Interviewer: The target is alpha/beta-tubulin-N-acetyltransferase 9.

Target sequence: MRLNQNTLLLGKKVVLVPYTSEHVPSRYHEWMKSEELQRLTASEPLTLEQEYAMQCSWQEDADKCTFIVLDAEKWQAQPGATEESCMVGDVNLFLTDLEDLTLGEIEVMIAEPSCRGKGLGTEAVLAMLSYGVTTLGLTKFEAKIGQGNEPSIRMFQKLHFEQVATSSVFQEVTLRLTVSESEHQWLLEQTSHVEEKPYRDGSAEPC

Starting binder: GAAFAAELRAAIAELIQEVRERFGGESRRFRAELQNVLNYFTERAPEYDDPDESLAIVREQVAEALRRHEELMEERRQ

A model of the two together, with the target as the first chain:
Amino acid sequence: MRLNQNTLLLGKKVVLVPYTSEHVPSRYHEWMKSEELQRLTASEPLTLEQEYAMQCSWQEDADKCTFIVLDAEKWQAQPGATEESCMVGDVNLFLTDLEDLTLGEIEVMIAEPSCRGKGLGTEAVLAMLSYGVTTLGLTKFEAKIGQGNEPSIRMFQKLHFEQVATSSVFQEVTLRLTVSESEHQWLLEQTSHVEEKPYRDGSAEPC
Amino acid sequence: GAAFAAELRAAIAELIQEVRERFGGESRRFRAELQNVLNYFTERAPEYDDPDESLAIVREQVAEALRRHEELMEERRQ
Repeated sequence: MRLNQNTLLLGKKVVLVPYTSEHVPSRYHEWMKSEELQRLTASEPLTLEQEYAMQCSWQEDADKCTFIVLDAEKWQAQPGATEESCMVGDVNLFLTDLEDLTLGEIEVMIAEPSCRGKGLGTEAVLAMLSYGVTTLGLTKFEAKIGQGNEPSIRMFQKLHFEQVATSSVFQEVTLRLTVSESEHQWLLEQTSHVEEKPYRDGSAEPC
Repeated sequence: GAAFAAELRAAIAELIQEVRERFGGESRRFRAELQNVLNYFTERAPEYDDPDESLAIVREQVAEALRRHEELMEERRQ
């Protein structure tokens, strides 16, 4: 999505930056070689060329909003640190429901094993939910999570998502958050520390 | 009979359409999610009126969806 290409979201634990081709070779592609991550995300391995093509497609596609998740502690501790050296995962919104243009599907991956269980995924999701409401005009979110992924299910339930469906075909649960006035205020309180800033004096490089 | 085969084709088509809407041609998950559709109906085919016809139906629809996906991916590479 081009809309977020100039946006940086600065949190306490994470920094969210636009997904660019610079993130592909040294980290994102290496993450996706992991059989565990392929299984957890229901993903097939790609060649490096295919990964670049997928990144370009996601950047240009108006129904996909992607931020790369950086570890804020690493980002702040090393002046001149590359984004690639601080990458821990991604967070996505997919706007693919043609019957409801205010519904987004949210997905998060904390790919670095040493970074899991530290609240990085939680802050990334909260920041993306706030961005989805305030910037993308979303009123509903869904998370589709593998039935065996109990940590992810519990995390989304703590964020007030409620289970609304299961799928035996896809072996997943669907959790939903409808953003009422009270949920909107709660979300703003949870993300009051998150600062929206310009990214790199402009835009991610075109494909 | 013919009515069951039509209902099965419609059910499979709906699931395949869901995969296209979520992962249409641009997603690394497309093939994996279609395999889930294939596995689901393959496991349950013995319980249907005509198991061999039911397997042929799901295999045909999934294979067609994969061919169309691969064609779209190749067109984007050009």

Designer: Every structure and binding outcome here is a computed prediction, not a measurement.

Interviewer: Is predicted binding enhanced by Glu33→Tyr, in the binder's second helix?

Designer: No, greatly diminished. Glu33 rests against target Phe170, near the similarly charged target Glu172. Tyrosine removes that charge but leaves no reliable binding arrangement, perhaps because its ring is too bulky here.

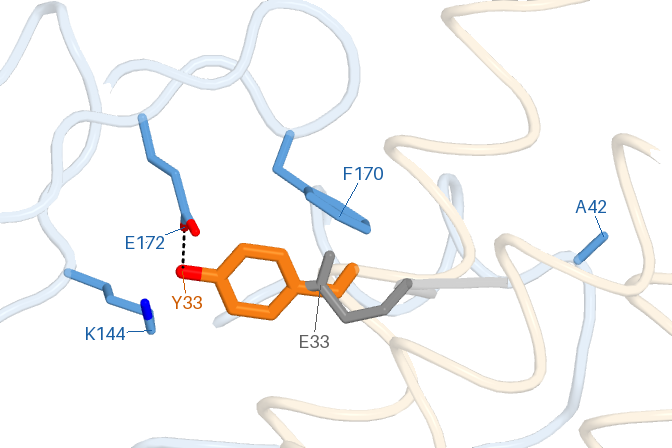
Glu33→Tyr, with the old side chain gray, the new one orange, and target residues including Phe170 and Glu172 blue. Dashes in these pictures mark polar contacts in a single prediction; the text goes by what most predictions agree on, which may be fewer bonds.

Interviewer: How is the computed favourability of binding affected by Glu26→Tyr with Arg29→Ala, in the binder's loop?

Designer: It drops sharply, and the binder sits differently. Position 26 trades a backbone hydrogen bond to target Trp58 for one to target Ala42. Ala29 loses arginine's hold on the target: a salt bridge to Glu107, a hydrogen bond to Thr41's backbone and contact with Ala42.

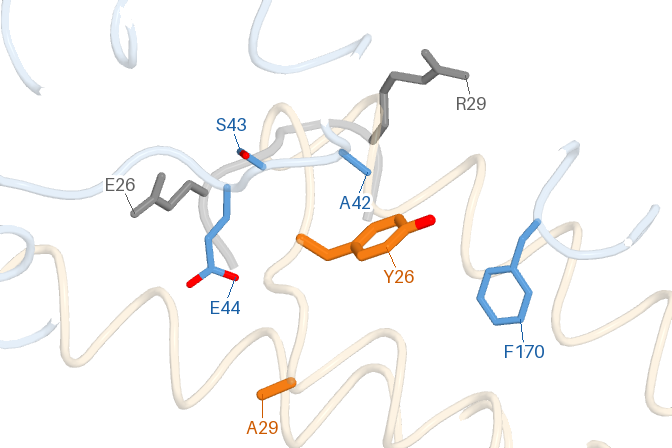
Glu26→Tyr and Arg29→Ala near target Ala42 and Glu44, with the old binder overlaid on the new pose.

Interviewer: Does modelled binding get worse or better with Arg29→Ala alone?

Designer: Much worse, most likely. Again the binder repositions, and Ala29 makes no lasting contact. This substitution is damaging by itself, suggesting that arginine's reach and charge help anchor the loop.

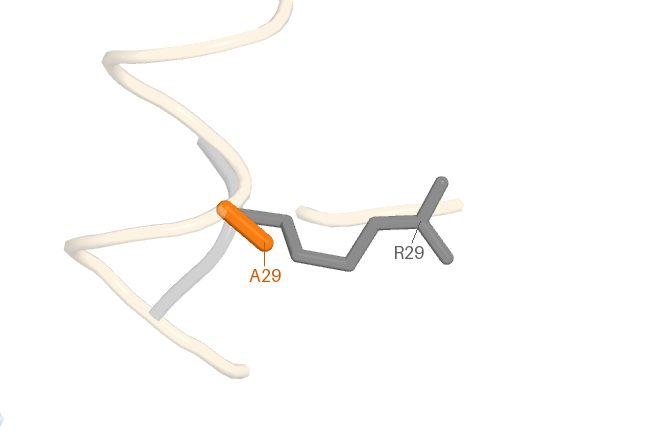
Arg29→Ala, with the old binder overlaid on the new pose.

Interviewer: Does Glu33→Gln enhance predicted binding?

Designer: Yes, and this variant becomes the current lead. Glutamine keeps the contact with target Phe170 and probably relieves repulsion from target Glu172. Unlike tyrosine, it removes the charge while preserving the size.

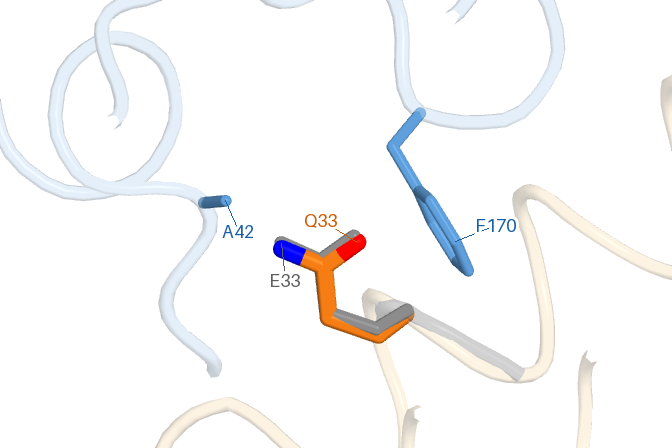
Glu33→Gln beside target Ala42 and Phe170.

Interviewer: How does Tyr40→Lys, in the second helix, affect computed favourability?

Designer: It falls steeply. Tyr40 lies against target Ser168 and Val169, whereas the lysine variant cannot be placed with confidence. A flexible, charged chain is probably a poor replacement for a broad ring on that surface.

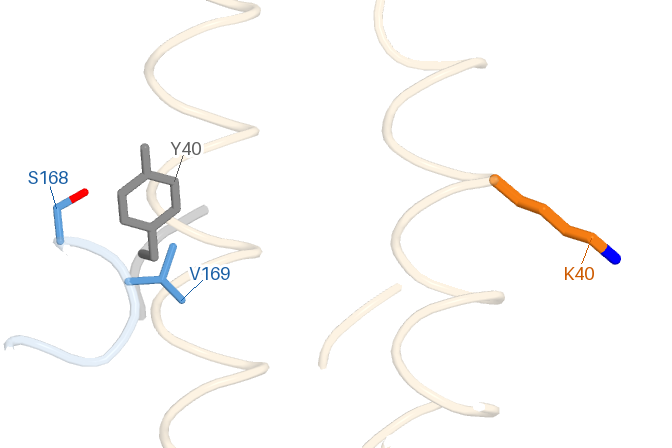
Tyr40→Lys overlaid on the earlier pose, beside target Ser168 and Val169.

Interviewer: Is modelled binding worse or better with Glu18→Asp in the first helix and Arg28→Glu in the loop?

Designer: Far worse, with no dependable pose. Glu18 only grazes target Phe170, but Arg28 nestles among target Met32, Ser43, Leu46 and Met54, pairs backbones with target Glu44 and forms a salt bridge with target Glu51. Reversing that charge is the likelier cause, though this variant doesn't separate the substitutions.

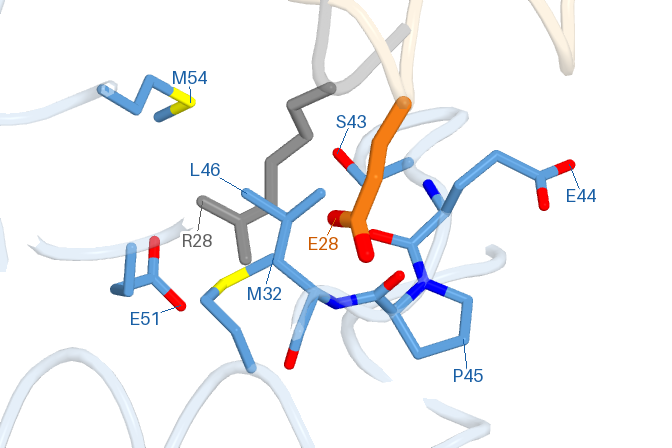
Arg28→Glu overlaid on the earlier pose, among target Met32, Leu46, Glu51 and Met54.

Interviewer: Is predicted binding enhanced by Arg22→Asp, in the first helix?

Designer: No, severely diminished. Arg22 forms salt bridges with target Glu105 and Glu172 while lying against target Lys144, despite their shared charge. Aspartate presumably repels those glutamates, and no convincing complex emerges.

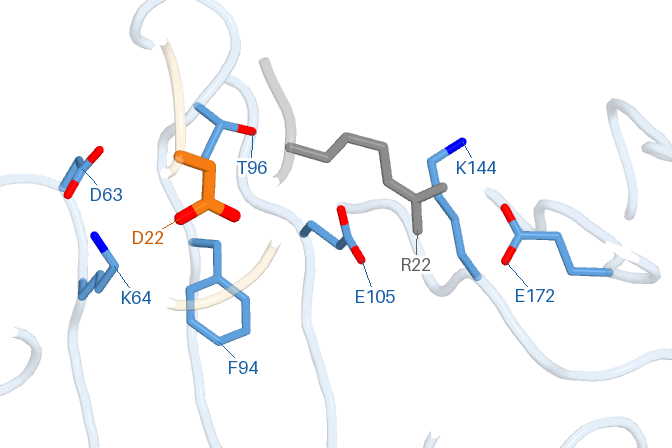
Arg22→Asp overlaid on the earlier pose, near target Glu105, Lys144 and Glu172.

Interviewer: What does Arg28→Ile do to computed favourability?

Designer: It goes down a long way, and the binder's placement becomes uncertain. Isoleucine is hydrophobic, like the target methionines and leucine around Arg28, but it is short, branched and unable to pair with target Glu51.

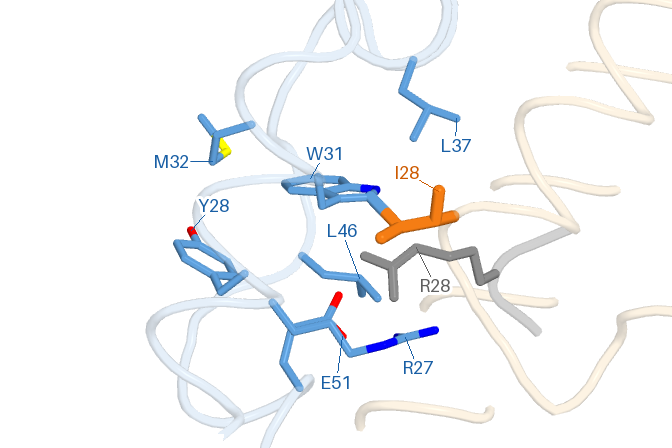
Arg28→Ile near target Trp31, Met32, Leu46 and Glu51.

Interviewer: Should we expect worse or better binding from Glu21→Gln in the first helix with Asn36→Met in the second?

Designer: Better, most likely, and both join the current lead. Gln21 settles against target Thr96, which glutamate only brushes. Met36 leans on target Phe170, which asparagine scarcely reaches, plausibly adding hydrophobic contact. Binder Gly25 also gains a backbone hydrogen bond to target Ser57. Neither substitution can take the credit alone.

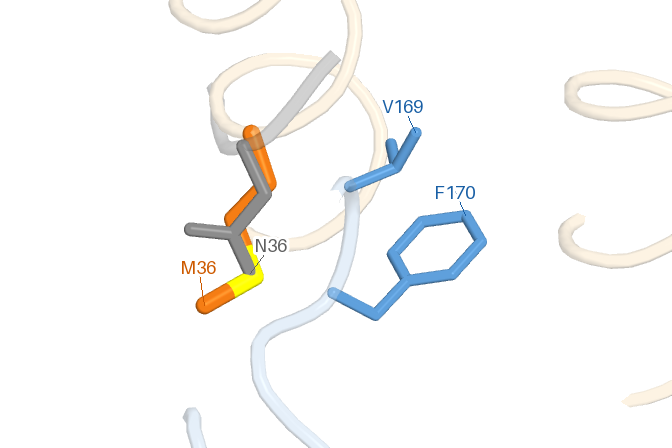
Asn36→Met beside target Val169 and Phe170.

Interviewer: Does Arg29→Val enhance predicted binding?

Designer: No, it is greatly diminished. In the current lead, Arg29 touches target Ala42 and Ser43 and pairs with target Glu107. Valine gives no trustworthy pose and, like alanine, lacks the length and charge for that salt bridge.

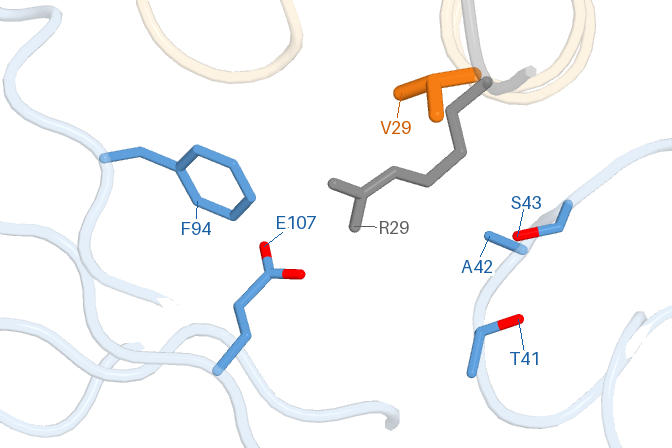
Arg29→Val overlaid on the earlier pose, near target Ala42, Ser43 and Glu107.

Interviewer: How is computed favourability affected by Arg22→Tyr?

Designer: It drops substantially. Tyrosine meets target Phe94 and Thr96 and hydrogen-bonds to target Glu105, but the salt bridges disappear. Although binder Phe41 gains contact with target Val169, binder Leu15 and Val19 leave the target's Val169–Phe170 patch. The new contacts apparently cannot repay those losses.

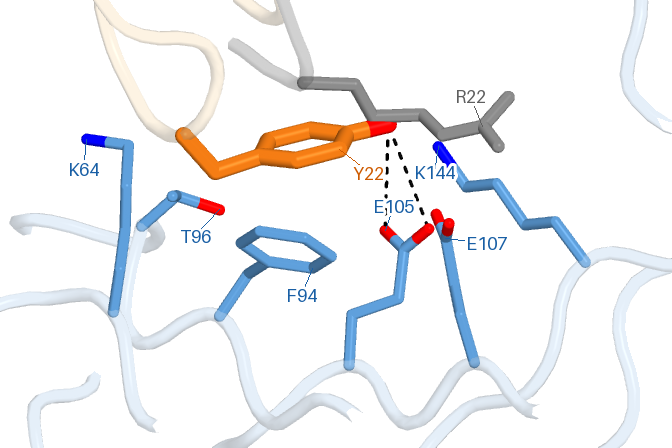
Arg22→Tyr near target Phe94, Thr96 and Glu105, with the old binder overlaid on the new pose.

Interviewer: Does modelled binding get worse or better with Ala32→Thr, in the second helix?

Designer: Better, so this becomes the current lead. Threonine keeps alanine's contact with target Glu44, adds contact with target Ala42 and hydrogen-bonds to that residue's backbone. A small side chain with a hydroxyl seems well matched to this target loop.

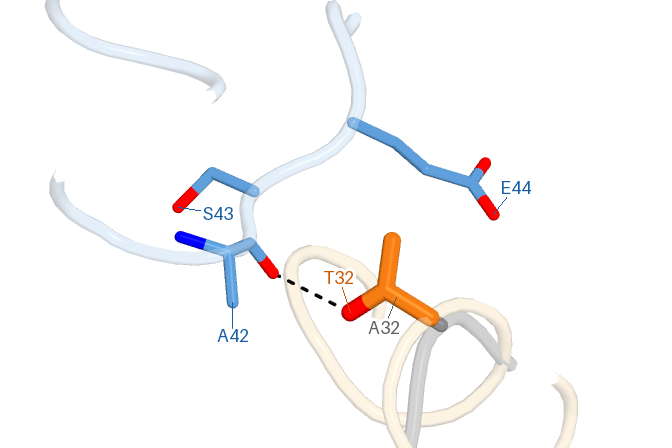
Ala32→Thr beside target Ala42, Ser43 and Glu44.

Interviewer: Is predicted binding enhanced by Arg28→Gln?

Designer: No, much diminished. Glutamine touches target Glu44 and Leu46 but loses the target methionines and the salt bridge to Glu51. Binder Gln21, Arg29 and Arg31 also lose packing, though Met36 picks up target Gln171. Polarity alone appears insufficient here.

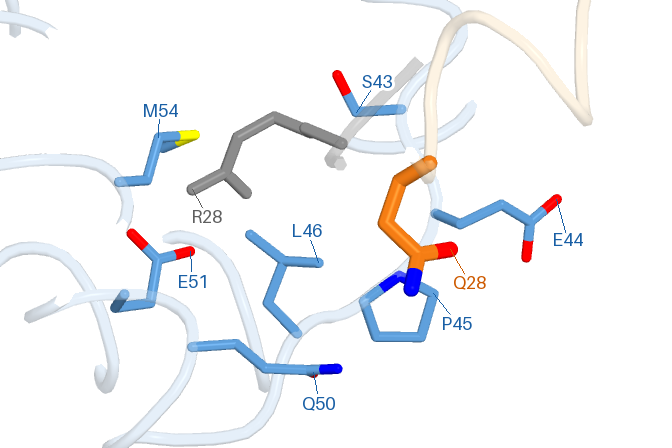
Arg28→Gln near target Glu44, Leu46 and Glu51.

Interviewer: How does computed favourability respond to Thr32→Tyr?

Designer: It goes down sharply. The ring lies along target Ala42, Ser43 and Glu44, without threonine's hydrogen bond. Binder Met36 gains target Gln171, but binder Gln21 and Arg31 lose packing, and Arg76 in the third helix loses its salt bridge to target Asp61. The extra bulk may disturb the wider fit.

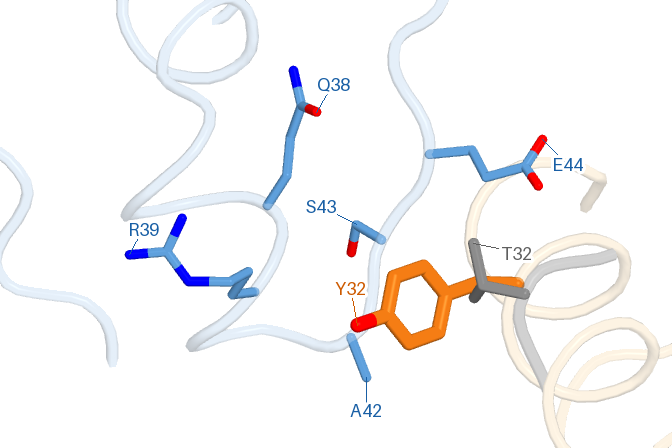
Thr32→Tyr beside target Ala42, Ser43 and Glu44.

Interviewer: Is binding expected to be worse or better with Arg28→His?

Designer: Far worse, most likely. Histidine contacts target Trp31, Thr41 and Met54, giving up the salt bridge to Glu51 and the backbone bond to Glu44. Binder Met36 again reaches target Gln171, while Gln21 lets go of target Thr96. A short, mostly neutral ring seems unable to stand in for arginine.

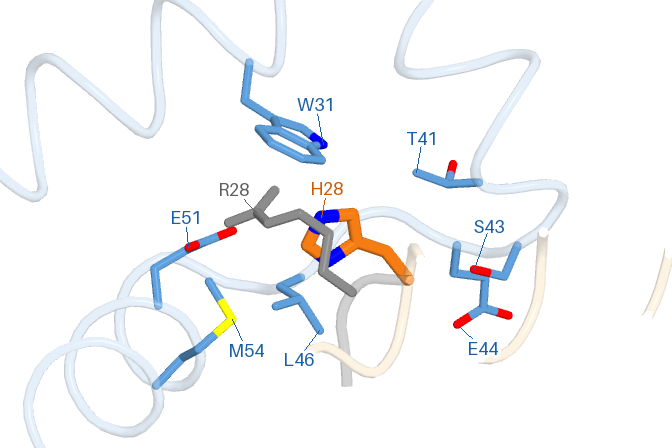
Arg28→His among target Trp31, Thr41, Glu51 and Met54.

Interviewer: Does Glu18→His enhance predicted binding?

Designer: No, it is strongly diminished. Glu18 only skims target Lys144 and Phe170, and histidine skims just Lys144. Yet the binder shifts: Leu15 loses target Val169, Val19 loses target Phe170, and Gln21 loses its hydrogen bond to target Thr96. Position 18's faint contacts don't explain so large an effect.

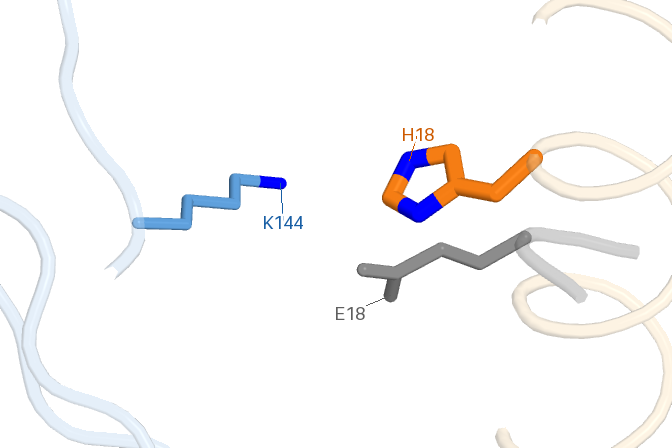
Glu18→His near target Lys144, with the old binder overlaid on the new pose.

Interviewer: How is computed favourability affected by Arg28→Leu with Arg29→Asn?

Designer: It falls a great deal. Neither replacement holds a stable contact, so the salt bridges to target Glu51 and Glu107 vanish. The binder shifts, and its Gln21 and Thr32 lose their hydrogen bonds to the target backbone, consistent with the arginines anchoring the interface.

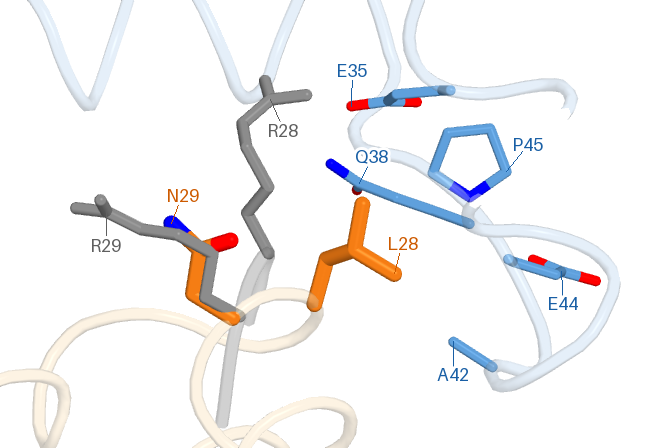
Arg28→Leu and Arg29→Asn near target Ala42 and Glu44, with the old binder overlaid on the new pose.

Interviewer: Which variant ranks best overall?

Designer: The one carrying Glu21→Gln, Ala32→Thr, Glu33→Gln and Asn36→Met. Its predicted binding is far better than the starting binder's, and its interface is modelled with confidence.

Its sequence: GAAFAAELRAAIAELIQEVRQRFGGESRRFRTQLQMVLNYFTERAPEYDDPDESLAIVREQVAEALRRHEELMEERRQ

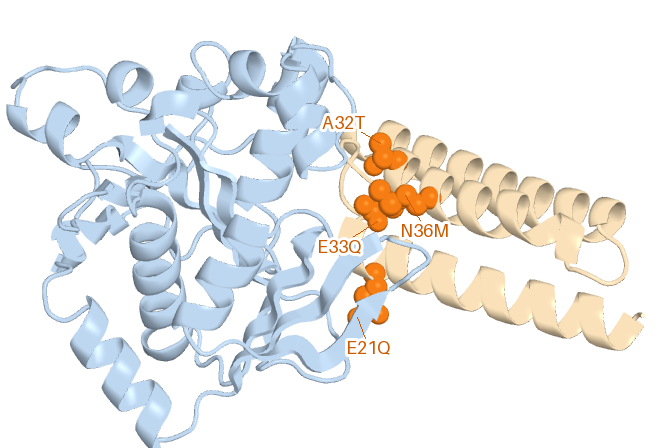
The whole final complex, with the target pale blue, the binder pale orange and side chains that differ from the start as orange spheres.

Interviewer: What does this target want from a binder?

Designer: The predictions favour arginines at binder positions 22, 28 and 29, facing the target's acidic residues. Arg22 pairs with Glu105 and Glu172, Arg29 with Glu107, and Arg28 with Glu51 while its long chain lies against a hydrophobic surface. Every replacement tried at these positions fares far worse.

They also favour covering target Val169 and Phe170 with hydrophobic or aromatic side chains, here binder Leu15, Val19, Met36, Val37 and Tyr40. Neutral polar binder residues complete the fit: Gln33 against target Phe170, and Thr32 and Gln21 bonding to the target backbone at Ala42 and Thr96. The support for Gln21 and Met36 comes only as a pair.

The predictions argue against putting acidic side chains near the target's glutamates, tyrosine at binder position 32 or 33, or lysine at 40. They also favour glutamate over histidine at binder position 18, even though it hardly meets the target.